Student: The target is endonuclease III from Secundilactobacillus oryzae: MLGVSNWLKTRNDDLDQFKRLRKADLRKELLTIKGIGNETADYILMYVLDKPTFMVDTYARRLFSMLGTEIPAKYDEFQRLVETNVTLDLDGFREFHALIVEFGKLVKRPVDFEQSFLAGQKLNL

The starting nanobody, numbered sequentially along its chain, is: QVQLVESGGGLVQTGGSLRLSCAASGRTSSTAAMGWFRQAPGKEREFVSSILLIAGFTFYANSVKGRFTISRDNAKNTVYLQMNSLKAEDTAVYYCAASRSLSGSASDPDNYDYWGQGTQVTVSS

Computed backbone of the complex, before any changes:
């Protein structure tokens, strides 16, 4: 499978042609590219192709674990759980990703969590 | 830059109700939480309530829990504070505040980056 640059050439480097496609179809194509995993595919979908997307990373798993959420082991199952229970537009998901990362950099231990805005909160999806 | 404008303050009798609004404008996508603080004459500014703009988690000071309800309307970038069963002790200037981060305590005013100019709530017999 060709790299991302070669994938873009299949539609003449025209991002608008890609943006007209459904997220699920684009995601399937991206995942066939050698070296492209779930997180990289979702980064491209959200930040390059303007598709509202929940990125499942270590910070996201930590945050939801601290909130007591029953987290599916599989990436796509957790992503689907969040995307079906959270109503956000594109800018909302981009900010959610940024907040999750910033929170994870500063809130690593349970004591940090109990000193955060999220102290005492639980999230059941 | 985010601007916050409070409204809905006024004079109300003990046991009455009042609804405060805080309209956010500017770069509102960069805010993680919004909340309410109040300051009575001669007292320190104190935490009242906050709401996370992602997931809608709410937090209340013990003195208002059960009487006040914070809510939001994402379409209008507006946060509300419904105040019921008002007491003389609730008399204060009420300030809306917004934070870009969730890593610090919701009750600490130093963790809020943007502030409104305040709206007066007066509870009389």
């Amino acid at each position: 499978m060709l790299g991302v640059s070669n994938w873009l050439k299949t539609r003449n480097d025209d991002l608008d042609q890609f943006k007209r496609l459904r997220k699920a179809d684009l995601r399937k194509e991206l995942l066939t590219i050698k070296g492209i995993g779930n997180e990289t595919a979702d980064y491209i979908l959200m930040y390059v192709l303007d598709k509202p997307t929940f990125m499942v990373d270590t910070y996201a798993r930590r945050l939801f674990s601290m909130l007591g959420t029953e987290i599916p082991a599989k990436y796509d199952e957790f992503q689907r759980l969040v995307e079906t229970n959270v109503t956000l537009d594109l800018d909302g998901f981009r900010e959610f990703h940024a907040l999750i990362v910033e929170f994870g950099k500063l809130v690593k231990r349970p004591v940090d969590f109990e000193q955060s805005f999220l102290a005492g909160q639980k999230l059941n999806l | 830059q985010v601007q916050l404008v409070e409204s809905g303050g006024g004079l109300v009798q003990t046991g009455g109700s009042l609804r405060l609004s805080c309209a956010a404008s500017g770069r509102t996508s960069s805010t993680a939480a919004m909340g309410w603080f109040r300051q009575a004459p001669g007292k320190e500014r104190e935490f009242v309530s906050s709401i996370l703009l992602i997931a809608g988690f709410t937090f209340y000071a013990n003195s208002v829990k059960g009487r006040f309800t914070i809510s939001r309307d994402n379409a209008k970038n507006t946060v509300y504070l419904q105040m019921n069963s008002l007491k003389a002790e609730d008399t204060a200037v009420y300030y809306c505040a917004a934070s870009r981060s969730l890593s610090g305590s919701a009750s600490d005013p130093d963790n809020y980056d943007y502030w409104g100019q305040g709206t007066q709530v007066t509870v009389s017999s």

Tutor: All structures here, and all verdicts on whether a mutation improves binding, are computed rather than measured.

Student: What happens with phenylalanine in place of Tyr112, in the binder's CDR3?

Tutor: No real change in binding is predicted. The mutation removes a hydroxyl and keeps the ring, but neither version settles into a reliable pose, so there are no contacts to compare. The starting sequence remains the baseline.

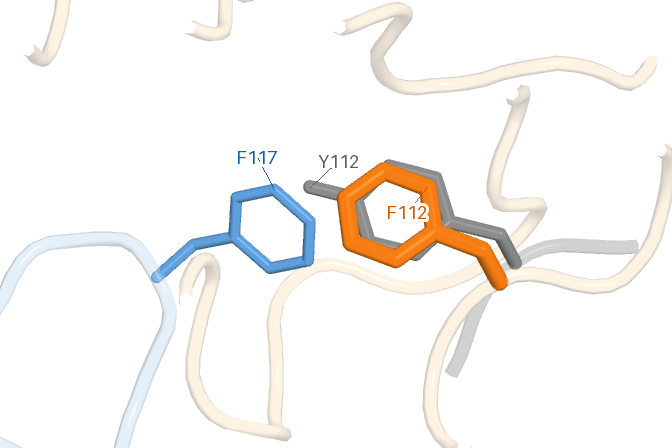
Phenylalanine in place of Tyr112 near target Phe117, with the old side chain gray, the new one orange and the target blue. Dashes in these pictures mark polar contacts in a single prediction; a bond that most other predictions lack is treated as absent in the text.

Student: And glutamine in place of Thr58, in CDR2?

Tutor: The predicted effect is neutral. The baseline has no dependable pose, and the longer polar side chain finds no lasting contact with the target. Thr58 stays.

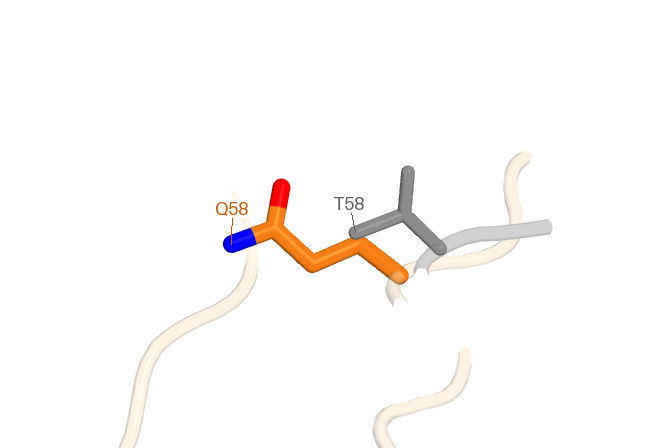
Glutamine in place of Thr58, with no target residue close enough to be drawn.

Student: What about arginine in place of Ala32, in CDR1?

Tutor: It is expected neither to help nor to hurt. Where the alanine's contacts were uncertain, arginine forms salt bridges with the target's Glu95 and Glu102 and rests against its Leu99. The charges are complementary, yet that brings no overall gain, and the mutation is not kept.

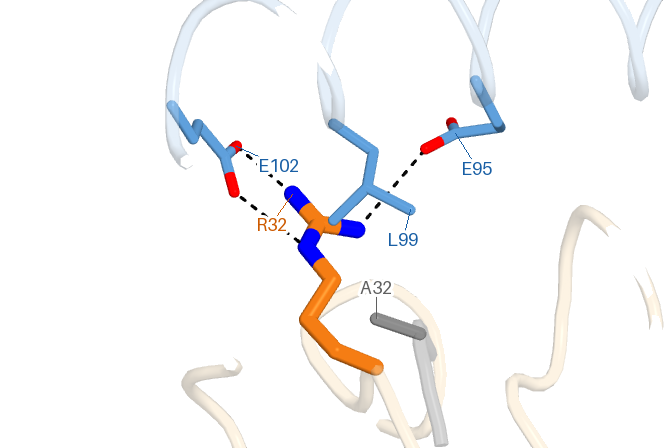
Arginine in place of Ala32, with target Glu95, Leu99 and Glu102.

Student: How does leucine in place of Ala55, in CDR2, fare?

Tutor: It is predicted to strengthen binding greatly. The alanine version had no trustworthy pose, whereas the leucine packs against Phe96 on a target helix. A larger hydrophobic side chain can cover an aromatic surface that a methyl group hardly reaches, which may anchor the loop. This design becomes the baseline.

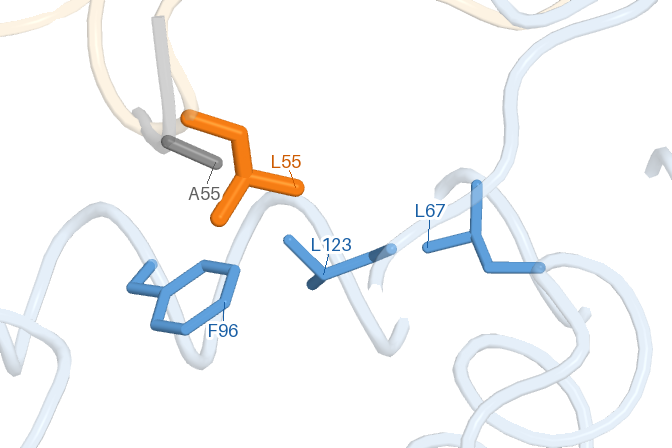
Leucine in place of Ala55, with target Leu67, Phe96 and Leu123.

Student: Suppose CDR3 has glutamine in place of Leu102.

Tutor: The predicted effect is strongly negative. In the baseline, the binder's Leu102 lies against the target's Phe103 and Phe117, and its backbone hydrogen-bonds to that of Phe117. With glutamine, the pose becomes unreliable. A polar amide is probably costly to bury between aromatic rings, so the leucine stays.

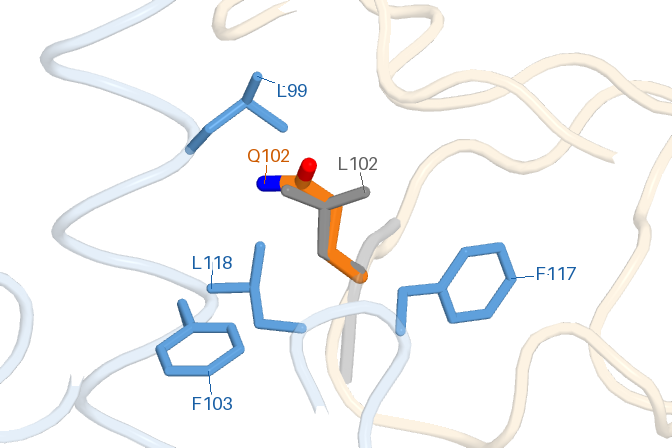
Glutamine in place of Leu102, with target Leu99, Phe103, Phe117 and Leu118.

Student: What does histidine in place of Phe57, in CDR2, do?

Tutor: It is expected to hurt. The phenylalanine touches the target's Leu67, Leu118, Gln121, Lys122 and Leu123. Histidine keeps Gln121 and Leu123 and hydrogen-bonds to the backbone of Lys122, but loses Leu67 and Leu118. The binder's Thr58 also loses its backbone hydrogen bond to Gln121, although its Leu102 gains contact with target Leu99. The smaller, more polar ring seems a poorer match for this leucine-rich patch, and Phe57 is retained.

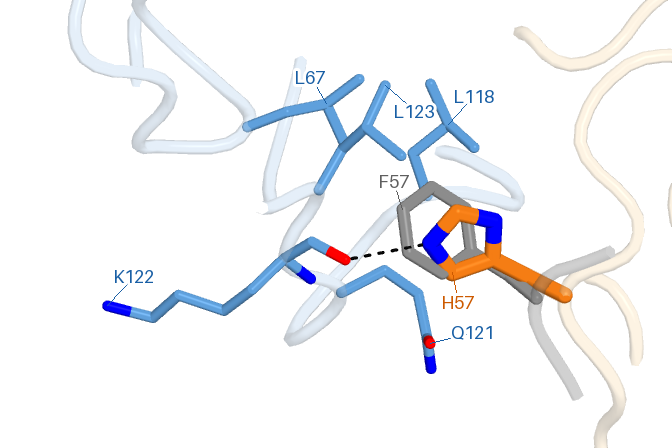
Histidine in place of Phe57, with target Leu67, Leu118, Gln121, Lys122 and Leu123.

Student: And threonine in place of Leu52, also in CDR2?

Tutor: This mutation is predicted to strengthen binding. The leucine packed against the target's Phe117 and Leu118, which threonine only grazes. Elsewhere, though, the binder's Leu55 now reaches target Val86 and Leu123, and its Leu102 reaches target Leu99. Perhaps less bulk lets the neighbouring side chains seat better, so giving up a local contact benefits the wider interface. Thr52 joins Leu55 in the baseline.

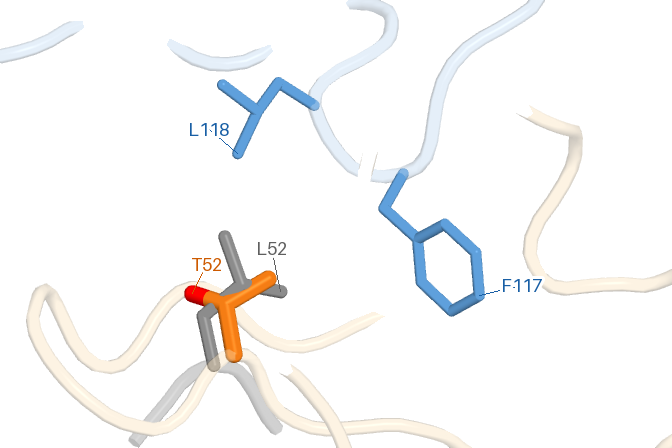
Threonine in place of Leu52, with target Phe117 and Leu118.

Student: What is the result of asparagine in place of Leu102?

Tutor: Predicted binding weakens sharply. Asparagine keeps the contacts with target Phe103 and Phe117 and the backbone hydrogen bond, but loses Leu99 and Leu118. The binder's Thr52 and Ile54 pick up those leucines, while its Ser29, Leu55 and Phe57 lose contact with target Glu95, Leu123 and Lys122, respectively. Asparagine resembles leucine in shape, so this suggests that the site needs a nonpolar side chain. The baseline stands.

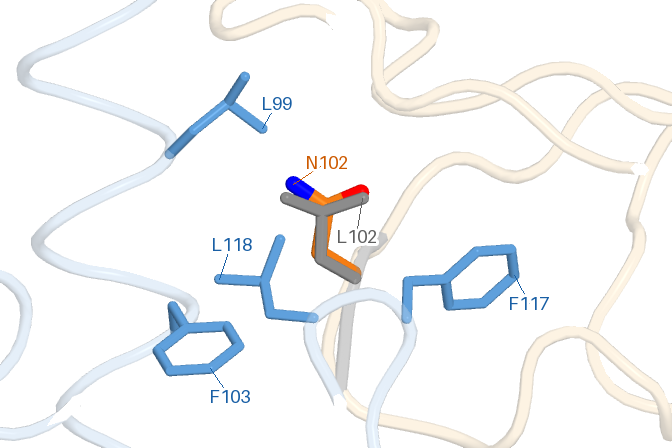
Asparagine in place of Leu102, with target Leu99, Phe103, Phe117 and Leu118.

Student: How about tyrosine in place of Phe57?

Tutor: The predicted effect is negative. Tyrosine preserves most of the ring's packing and adds a hydrogen bond to the backbone of target Lys122, but no longer touches Leu123. The binder's Leu55 also loses target Val86 and Leu123. Accommodating the hydroxyl may shift the loop at a cost the new bond cannot repay, and phenylalanine stays.

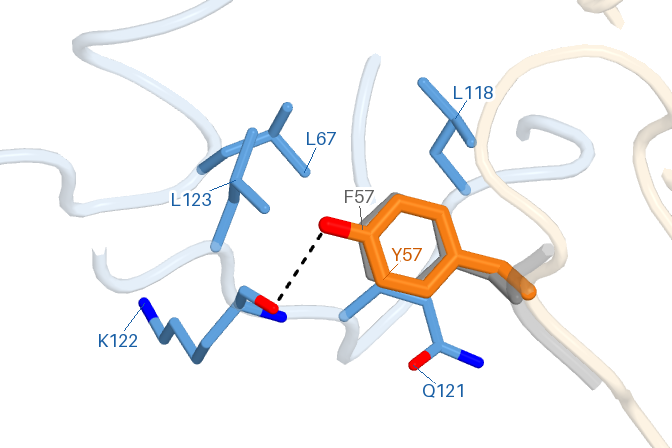
Tyrosine in place of Phe57, with target Leu67, Leu118, Gln121, Lys122 and Leu123.

Student: What comes of phenylalanine in place of Ala106, in CDR3?

Tutor: It is expected to hurt badly. The alanine sits against the target's Phe117, and with phenylalanine no dependable pose emerges. The likely cause is crowding, since a space that suits a methyl group may have no room for a ring. Ala106 is kept.

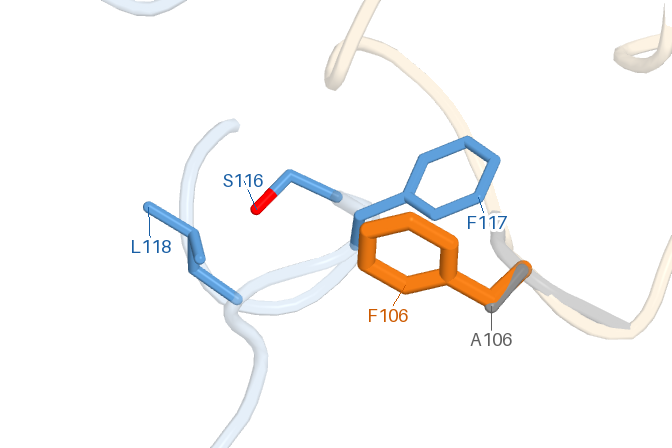
Phenylalanine in place of Ala106, laid onto the baseline's pose, with target Ser116, Phe117 and Leu118.

Student: And tyrosine in place of Ala32?

Tutor: That is expected to help. Alanine touched only the target's Leu99; tyrosine keeps that contact and hydrogen-bonds to Glu95. The backbone of the binder's Ser30 also bonds to Glu95, and its Ile54 gains Leu99, while its Ser29, Leu55 and Phe57 give up packing with Glu95, Leu123 and Lys122, respectively. A ring with a polar tip plausibly suits a helix face that offers both a leucine and a glutamate. Arginine reached these residues too, without benefit, but in an earlier baseline, so the comparison is imperfect. Tyr32 is carried forward.

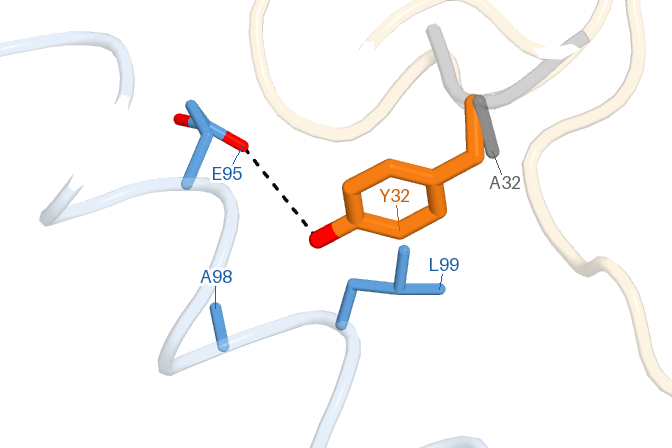
Tyrosine in place of Ala32, with target Glu95, Ala98 and Leu99.

Student: What if we then have valine in place of Tyr32?

Tutor: Binding is predicted to weaken. Valine still touches target Leu99, but the hydrogen bonds to Glu95 from this position and from the binder's Ser30 both disappear. Like alanine, it seems too short and nonpolar to serve both parts of the site. The baseline keeps its tyrosine.

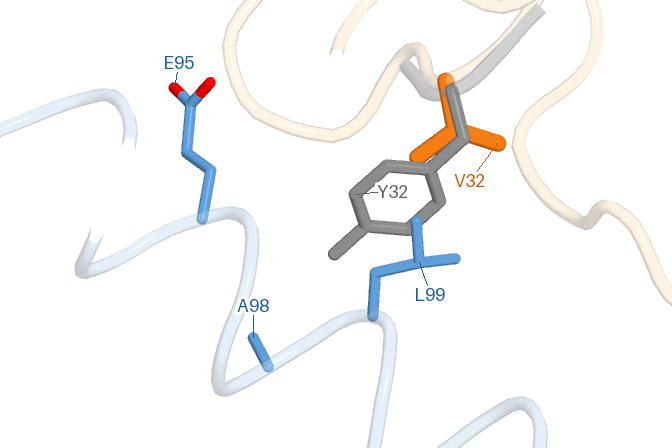
Valine in place of Tyr32, with target Glu95, Ala98 and Leu99.

Student: What about alanine in place of Leu55, restoring the original residue?

Tutor: The predicted effect is large and negative. The packing on target Phe96 vanishes, and alanine makes no consistent contact of its own. The binder's neighbouring Ile54 also loses target Leu88 and Glu95. Even with Thr52 and Tyr32 present, Leu55 appears to hold this stretch of CDR2 against the target, so it stays.

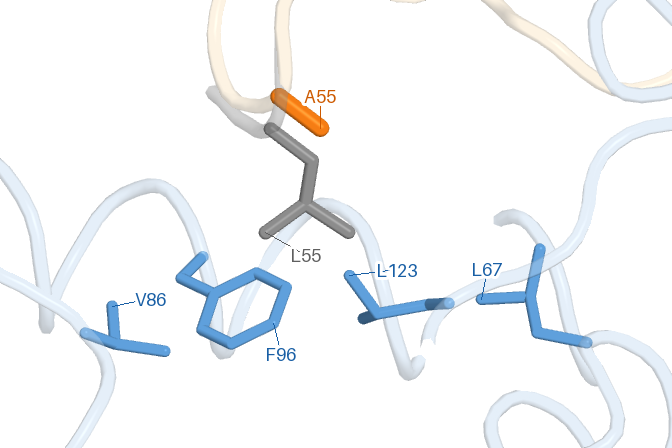
Alanine in place of Leu55, with target Leu67, Val86, Phe96 and Leu123.

Student: How does tryptophan in place of Phe57 turn out?

Tutor: This mutation is expected to hurt. Tryptophan touches the same target residues as phenylalanine: Leu67, Leu118, Gln121 and Leu123. However, the hydrogen bonds from the binder's Tyr32 to Glu95 and from its Thr58 backbone to Gln121 are lost. The larger ring may nudge the binder out of position while reaching nothing new. Phe57 remains.

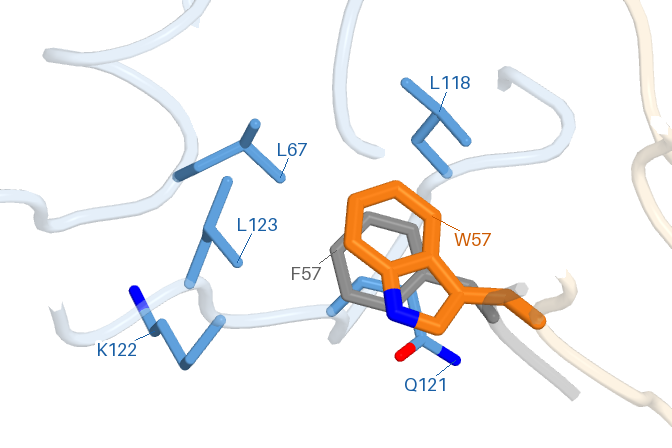
Tryptophan in place of Phe57, with target Leu67, Leu118, Gln121, Lys122 and Leu123.

Student: And leucine in place of Gly104, in CDR3?

Tutor: Predicted binding is essentially unchanged. Either residue makes a backbone-to-backbone hydrogen bond with target Phe117, and the added side chain finds no partner. The binder's Tyr32 loses its bond to Glu95, and its Leu102 loses target Leu118. The contacts don't explain why these losses cost so little, which cautions against crediting any single hydrogen bond too heavily. The baseline keeps glycine.

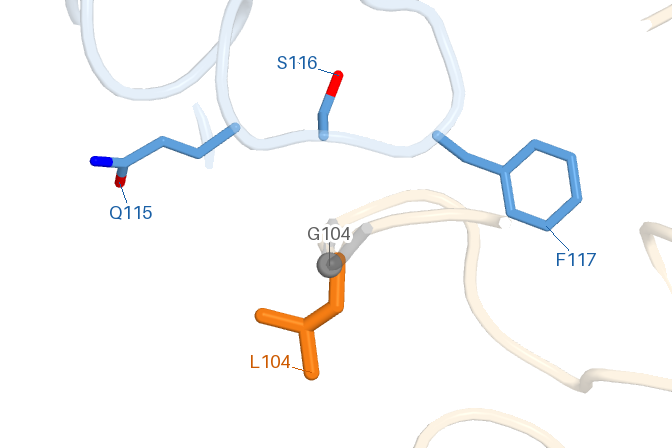
Leucine in place of Gly104, with target Gln115, Ser116 and Phe117.

Student: What happens with proline in place of Leu102?

Tutor: It is predicted to weaken binding greatly. Proline keeps target Phe103 and the backbone bond with Phe117, and touches Leu106, but loses leucine's packing on Leu99, Phe117 and Leu118. The binder's Gly104 gains a backbone bond with target Gln115, while its Tyr32 and Thr58 lose their hydrogen bonds and its Ser103 loses Leu106. Proline is largely nonpolar, but its short, rigid ring probably cannot fill the site as leucine does. The mutation is dropped.

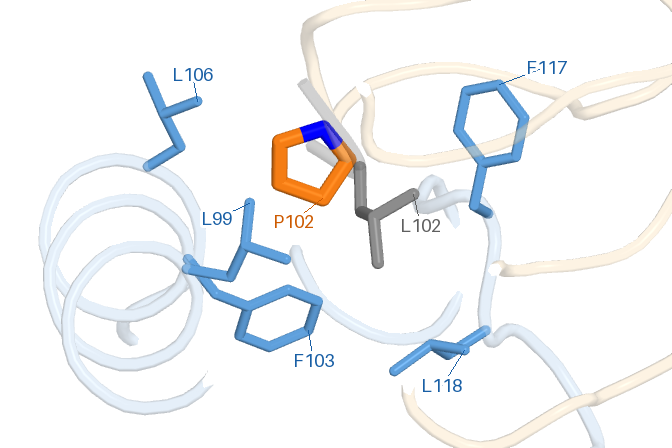
Proline in place of Leu102, with target Leu99, Phe103, Leu106, Phe117 and Leu118.

Student: Which design is best overall?

Tutor: The one with tyrosine in place of Ala32, threonine in place of Leu52 and leucine in place of Ala55. It is predicted to bind far more strongly than the start, with a confidently modelled interface. Its sequence is: QVQLVESGGGLVQTGGSLRLSCAASGRTSSTYAMGWFRQAPGKEREFVSSITLILGFTFYANSVKGRFTISRDNAKNTVYLQMNSLKAEDTAVYYCAASRSLSGSASDPDNYDYWGQGTQVTVSS

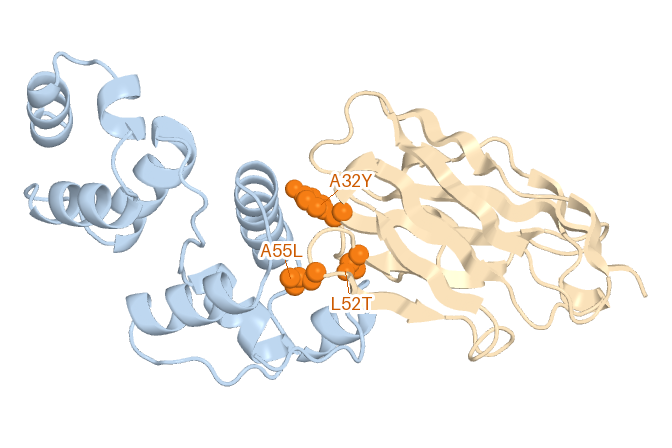
The final complex, with the target pale blue, the binder pale orange and the side chains that differ from the start as orange spheres.

Student: So what does this target want from a binder?

Tutor: The predictions favor well-fitted hydrophobic side chains against its helices and adjoining loop. On the binder, that means leucine at 55 over target Phe96, supported by Ile54; phenylalanine at 57 against Leu67, Leu118 and Leu123; and leucine at 102 among Leu99, Phe103, Phe117 and Leu118. CDR3 gathers around the target's Phe117 and secures that loop with backbone hydrogen bonds. Tyrosine is favored at binder position 32, spanning target Glu95 and Leu99, along with the compact threonine at 52 and the small alanine at 106.

They disfavor polar residues or proline at 102, shrinking 55 or 32, a bulky ring at 106, and a larger or more polar ring at 57. A new hydrogen bond or salt bridge is not enough by itself, and in these predictions it does not make up for disturbing the hydrophobic fit.